Substitutions in a minibinder against holo-[acyl-carrier-protein] synthase

The target is holo-[acyl-carrier-protein] synthase from Pseudobutyrivibrio.

Target sequence: MRGVLGVGIDLVSISEIKDLDERTKGAFVKQTYSEIEKEDAKSASNYYEFLAGRFAVKEAVYKAICGSFTDINFDFRRVETKRMSNGAPKFIQNEQLLKILKTIGATDVKISISNQGDLAIAIAELIS

Starting binder sequence: MSREEQRRLVERLQRQFERIIRELRAIEDPAERRAQALKYLKEMREAAAEVVQQLSDEELVARALDIYLSAHLRIKQLGDQ

Predicted structure:
Amino acid sequence: MRGVLGVGIDLVSISEIKDLDERTKGAFVKQTYSEIEKEDAKSASNYYEFLAGRFAVKEAVYKAICGSFTDINFDFRRVETKRMSNGAPKFIQNEQLLKILKTIGATDVKISISNQGDLAIAIAELIS
Amino acid sequence: MSREEQRRLVERLQRQFERIIRELRAIEDPAERRAQALKYLKEMREAAAEVVQQLSDEELVARALDIYLSAHLRIKQLGDQ
């Protein structure tokens, strides 16, 4: 039987991501995103919209896990995704995250991203 | 700015963050704690961003950004938009 072990939702301001990139002279982006995520962002129609969406995924997954399993912590920046040919995000393999998911009994993490105006939103659902 | 001077900036930032967390933990009223947490964590996030702008050492930049993101995540967990 499958159930929901946790849910996370996150809203990210696209302009705030842009401001942070500029204020930190690129350090924020360099340390927060994988090379694949950065490459995907450069090829997207809106660079900061893409980065904001992937940041929202990182935070939504973190909230889903750490909001429901208080003994667990991890670096949310390492929740990394790549853009599939149909546009959908797919997680890049991460051994630490896989071990965490196994520990909590999760067999899948479902994510969805949407954008409107200056906002990106992501939802993450932990499936048993 | 020398690496030692940059290290001292980051250490002061870290102590400030630790102080804020201790002060917030001491507030018993949940509504007051949430209001103060939003205020202090937003100030902490801004202070961290300002320190990052002064740094050139990659390890110290990473440490200051860790503080920024820790404050940011706590704000997000409080449900701030």

All structures and binding outcomes here are computed predictions, not assay measurements.

In trial 1, upon p.Arg45Gln, p.Gln53Glu and p.His72Arg in the binder, the complex is predicted to form more readily. His72 hydrogen-bonds to target Glu59, whereas the longer, positive arginine makes salt bridges with target Glu16 and Glu59 and still rests against Phe55. Binder Glu53 adds a salt bridge to target Arg23, and position 45 has no steady contact either way. The new charge pairs probably help, though none is tested alone. All three substitutions enter the working design.

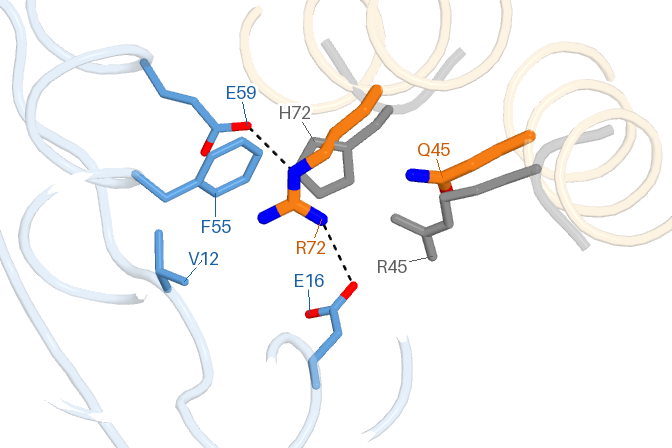
p.His72Arg and p.Arg45Gln, old side chains gray and new ones orange, with target Glu16, Phe55 and Glu59 in blue. Only one of the repeated predictions is pictured each time, with dashes for its possible hydrogen bonds; the text follows the consensus of the predictions, so the two can differ.

In trial 2, the p.Ala49Ile and p.Arg74Lys form is predicted to grip the target more tightly. Ala49 only grazes target Arg23, while isoleucine lies against target Leu20, Arg23 and Thr24, plausibly filling space that a methyl group leaves open. Binder Lys74 meets target Phe69, where arginine has no stable partner. Either substitution could be responsible, and both are carried forward.

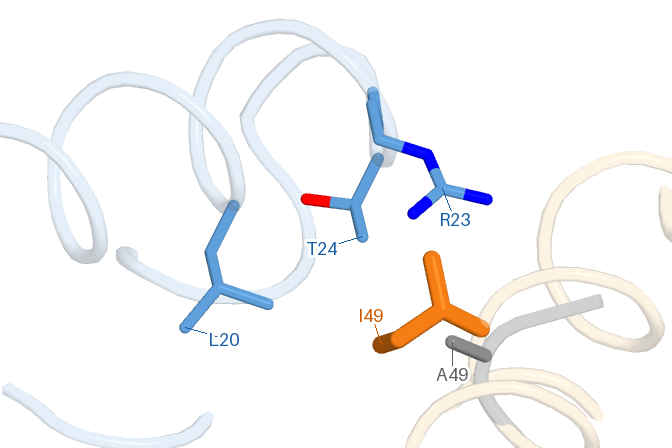
p.Ala49Ile with target Leu20, Arg23 and Thr24.

When p.Glu46Gly and p.Leu73Arg are applied in trial 3, binding is expected to weaken greatly, so the working design stands. Glycine gives up the salt bridge to target Arg23 and may loosen the second helix. Binder Arg73 pairs with target Glu59, but both it and binder Leu69 lose contact with target Phe76. A new charge pair seems a poor exchange for nonpolar packing.

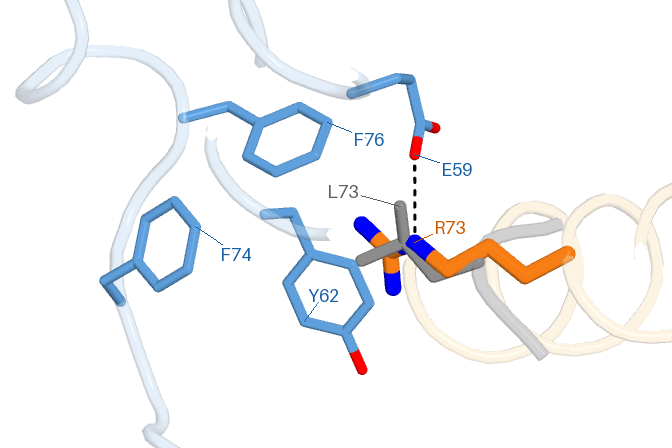
p.Leu73Arg with target Glu59, Tyr62 and Phe76.

Trial 4 looks at p.Arg25Glu and p.Leu73Trp, and the predicted call is reduced binding. Binder position 25 loses only a glancing contact with target Phe69. Tryptophan keeps target Tyr62 but trades Glu59 and Phe76 for Lys63, suggesting that its large ring cannot sit where leucine does. Neither is kept.

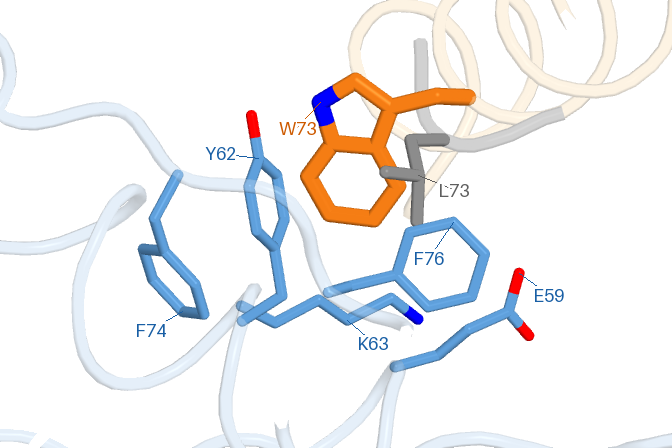
p.Leu73Trp with target Glu59, Tyr62, Lys63 and Phe76.

Trial 5, with p.Arg25Thr, p.Leu69Ile and p.Arg72Ile, is flagged for a predicted affinity loss and set aside. Short, uncharged Ile72 cannot keep the salt bridges to target Glu16 and Glu59, a likely cost. Binder Ile69 leaves target Phe55 for Phe28 and Arg77, while the threonine makes no lasting contact. Binder Glu53 also parts from target Arg23.

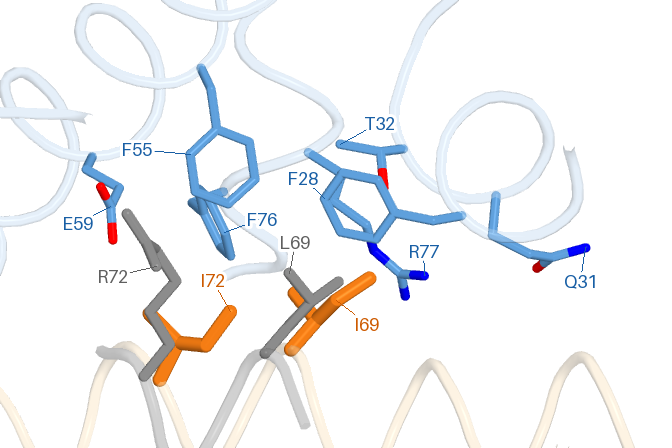
p.Leu69Ile and p.Arg72Ile with target Phe28, Phe55, Glu59 and Phe76.

In trial 6, upon p.Arg72His and p.Lys74Arg, the modelled complex forms less readily, and neither reversion is kept. Histidine still touches target Phe55 and Glu59, but offers a hydrogen bond in place of arginine's salt bridges. Binder position 74 lets go of target Phe69, and binder Leu69 loses target Phe55 and Phe76.

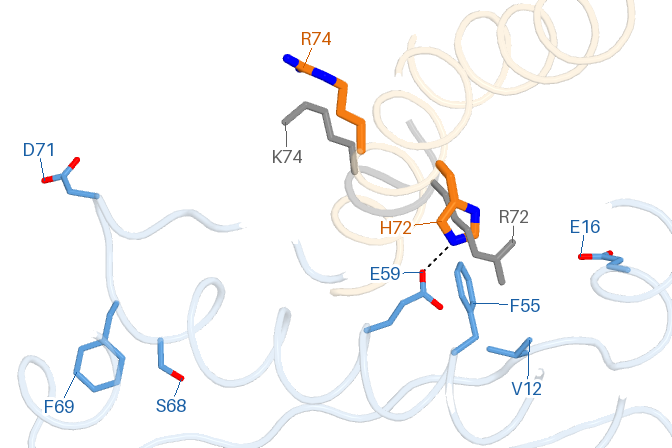
p.Arg72His and p.Lys74Arg with target Glu16, Phe55, Glu59 and Phe69.

In trial 7, the p.Ile49Phe, p.Arg72Met and p.Leu73Tyr form is predicted to grip far less tightly and is discarded. Neutral methionine holds none of arginine's contacts, phenylalanine loses target Thr24, and tyrosine loses target Glu59 and Phe76. The binder shifts, and its Lys76 separates from target Asp10 and Leu11. Lost charge and added bulk may both contribute.

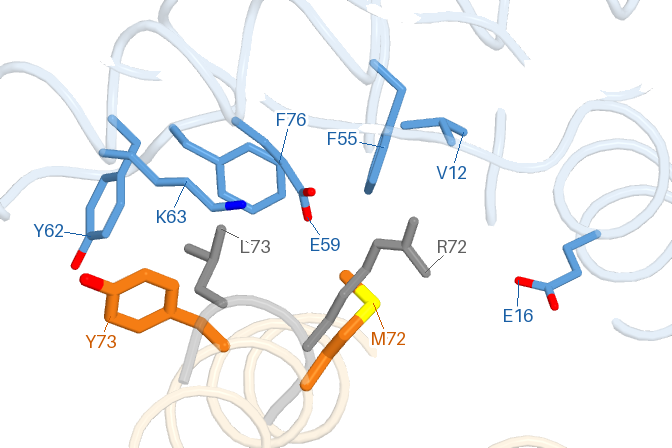
p.Leu73Tyr and p.Arg72Met with target Glu16, Glu59, Tyr62 and Lys63.

When trial 8 applies p.Leu65Glu, p.Tyr68Phe and p.Lys74Leu, binding is expected to weaken. Binder Glu65 and Phe68 both gain contact with target Phe28, but placing a carboxylate beside that nonpolar ring is probably costly. Binder Leu74 fails to hold target Phe69, and binder Glu53 loses target Arg23. The working design is unchanged.

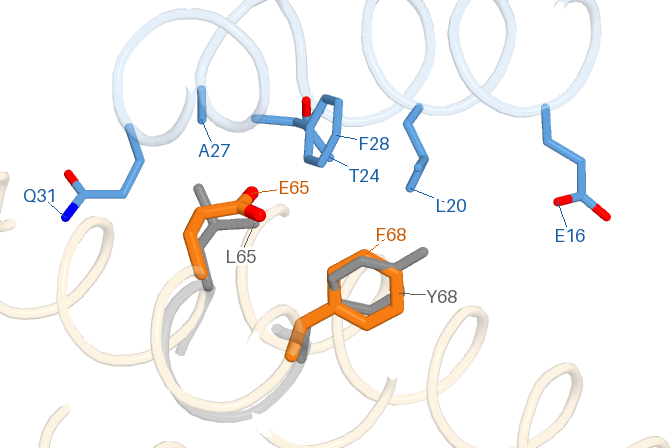
p.Leu65Glu and p.Tyr68Phe with target Leu20, Ala27, Phe28 and Gln31.

Trial 9 examines p.Glu18Asp, p.Ser70Glu and p.Arg72Lys, and the prediction is reduced binding. Binder positions 18 and 70 have no regular target partner before or after. Lysine keeps target Phe55 but not the salt bridges to Glu16 and Glu59, which suggests that arginine's reach and broad guanidinium group matter beyond charge alone. None is adopted.

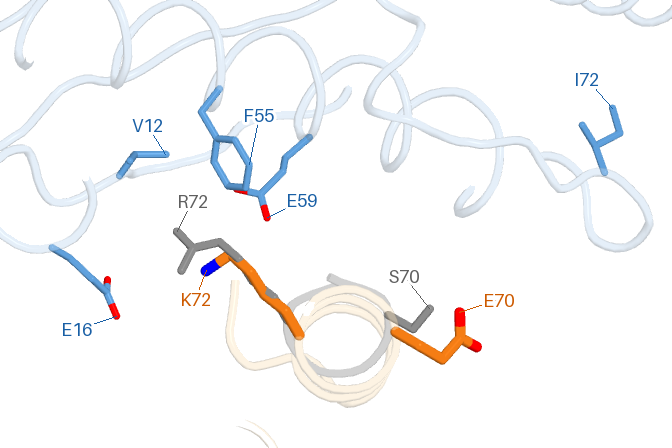
p.Arg72Lys and p.Ser70Glu with target Glu16, Phe55 and Glu59.

Trial 10, with p.Arg25Gln, p.Glu50Asp and p.Lys74Arg, registers about the same predicted affinity, leaving the working design in place. Binder Asp50 turns a faint contact with target Arg23 into a salt bridge, while binder positions 25 and 74 lose touch with target Phe69. These effects may cancel, or each may be small.

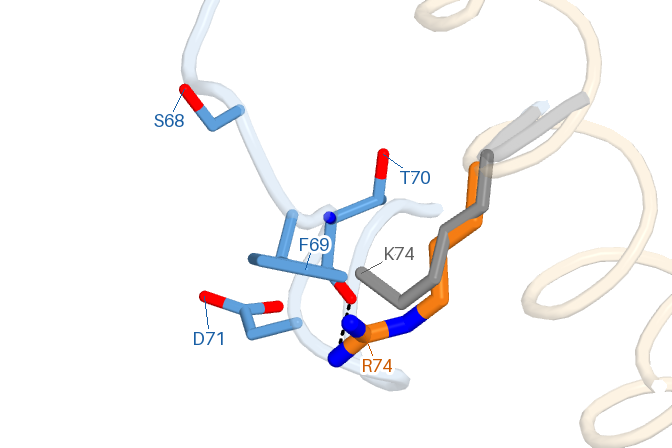
p.Lys74Arg with target Ser68, Phe69, Thr70 and Asp71.

In trial 11, upon p.Ile49Tyr, p.Glu53Tyr and p.Leu73Ala, the complex is predicted to form much less readily. Both tyrosines lie against target Arg23, but its salt bridges to binder positions 46 and 53 disappear, as does packing of binder positions 49 and 52 against target Thr24. Alanine still meets target Tyr62 and Phe76, with less surface to bury than leucine. All three are dropped.

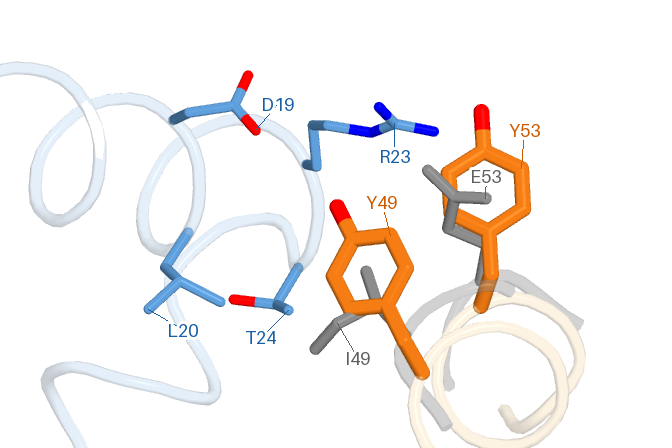
p.Ile49Tyr and p.Glu53Tyr with target Leu20, Arg23 and Thr24.

In trial 12, the p.Glu46Leu, p.Ala62Leu and p.Lys76Ser form has a looser modelled grip and is not retained. Serine is too short to replace lysine's salt bridge to target Asp10 or its hydrogen bond to the target Leu11 backbone, plausibly the main loss. Binder Leu46 forfeits the pairing with target Arg23, and binder Leu62 leans on target Gln31 in place of a backbone hydrogen bond.

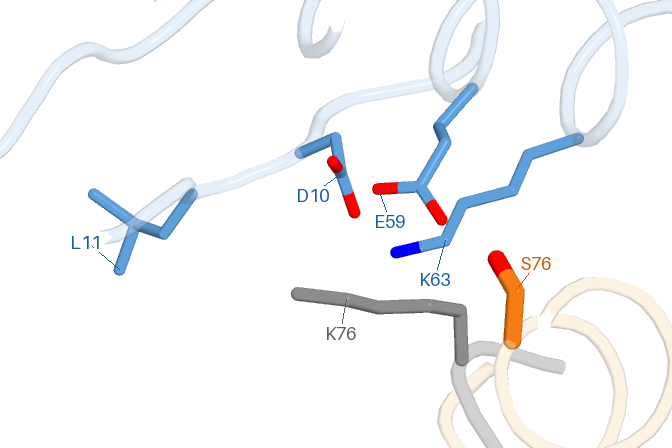
p.Lys76Ser with target Asp10, Leu11, Glu59 and Lys63.

When p.Glu53Trp and p.Val61Ile are applied in trial 13, binding is expected to weaken. Tryptophan reaches target Lys25 and hydrogen-bonds to the target Arg23 backbone, apparently too little to repay the lost salt bridge. Binder position 61 stays at the fringe, while binder Ile49 loses target Leu20. Neither substitution is kept.

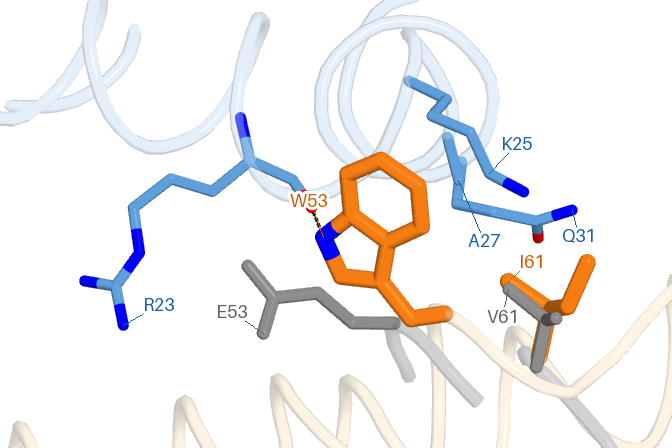
p.Glu53Trp and p.Val61Ile with target Arg23, Lys25, Ala27 and Gln31.

Trial 14 looks at p.Ala62Thr, p.Leu65Lys and p.Leu69Val, and the predicted call is sharply reduced binding. Threonine and lysine hydrogen-bond to target Gln31, lysine loses target Ala27, and valine retains target Phe55 and Phe76. The binder moves, bringing its Glu46 near target Asp19 and its Lys76 near target Lys63, where like charges may repel. The working design stands.

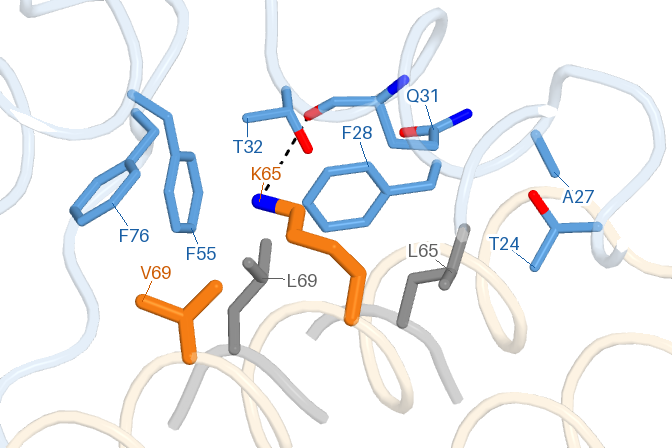
p.Leu65Lys and p.Leu69Val with target Ala27, Gln31, Phe55 and Phe76.

Trial 15, with p.Phe17Tyr, p.Ala62Gly and p.Leu65Phe, is flagged for lower predicted affinity and left behind. Binder Phe65 adds target Thr24 and Phe28 to leucine's contacts, and binder position 17 remains off the interface. The extra packing does not explain the result, but glycine loses the backbone hydrogen bond to target Gln31 and may destabilize the third helix.

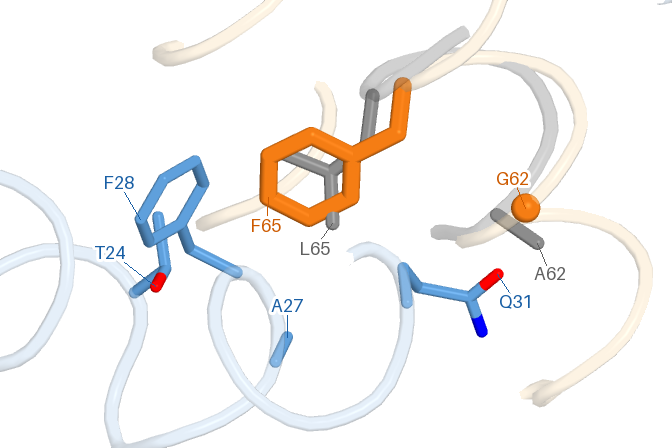
p.Leu65Phe and p.Ala62Gly with target Thr24, Ala27, Phe28 and Gln31.

In trial 16, upon p.Leu9Arg, p.Arg25Gln and p.Glu46Gln, the complex is predicted to form about as readily. Binder position 9 does not engage the target, and position 25 loses only a marginal contact. Binder Gln46 drops the salt bridge to target Arg23, so that pairing appears dispensable. None is carried forward.

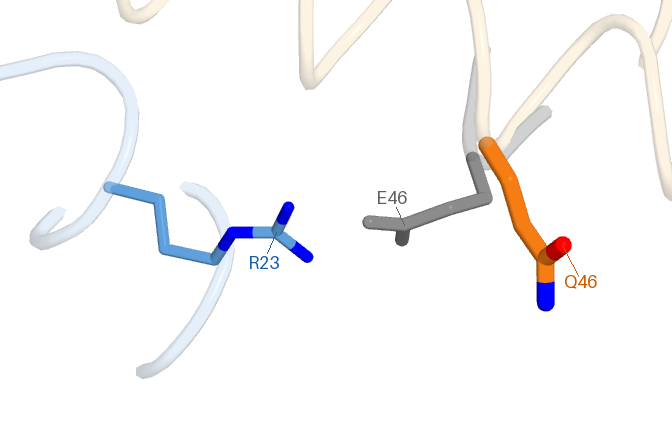
p.Glu46Gln with target Arg23.

The best design overall is the working design from trial 2, carrying p.Arg45Gln, p.Ala49Ile, p.Gln53Glu, p.His72Arg and p.Arg74Lys. Its interface is modelled with confidence, and it is predicted to bind far better than the starting binder.

Final binder sequence: MSREEQRRLVERLQRQFERIIRELRAIEDPAERRAQALKYLKEMQEAAIEVVEQLSDEELVARALDIYLSARLKIKQLGDQ

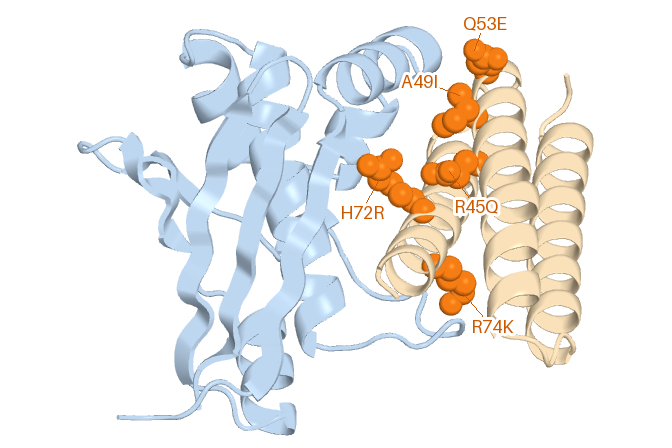
The final complex, target pale blue and binder pale orange, with side chains that differ from the start as orange spheres.

The predictions favor a binder whose third helix combines long positive side chains with medium-sized nonpolar ones. Binder Arg72 bridges target Glu16 and Glu59, and binder Lys76 engages target Asp10 and the Leu11 backbone. Leucines at binder positions 65, 69 and 73 cover target Ala27, Phe55, Tyr62 and Phe76, with alanine at 62 beside target Gln31. On the second helix, they favor aliphatic Ile49 against target Leu20, Arg23 and Thr24, and acidic Glu53 paired with target Arg23.

They disfavor replacing binder Arg72, even with lysine, shortening Lys76, putting aromatic rings at 49, 53, 65 or 73, and putting charges at 65 or 73. Binder positions 9, 25, 46, 50 and 74 appear to tolerate some change. Because every trial combines substitutions, each single-position preference remains an inference.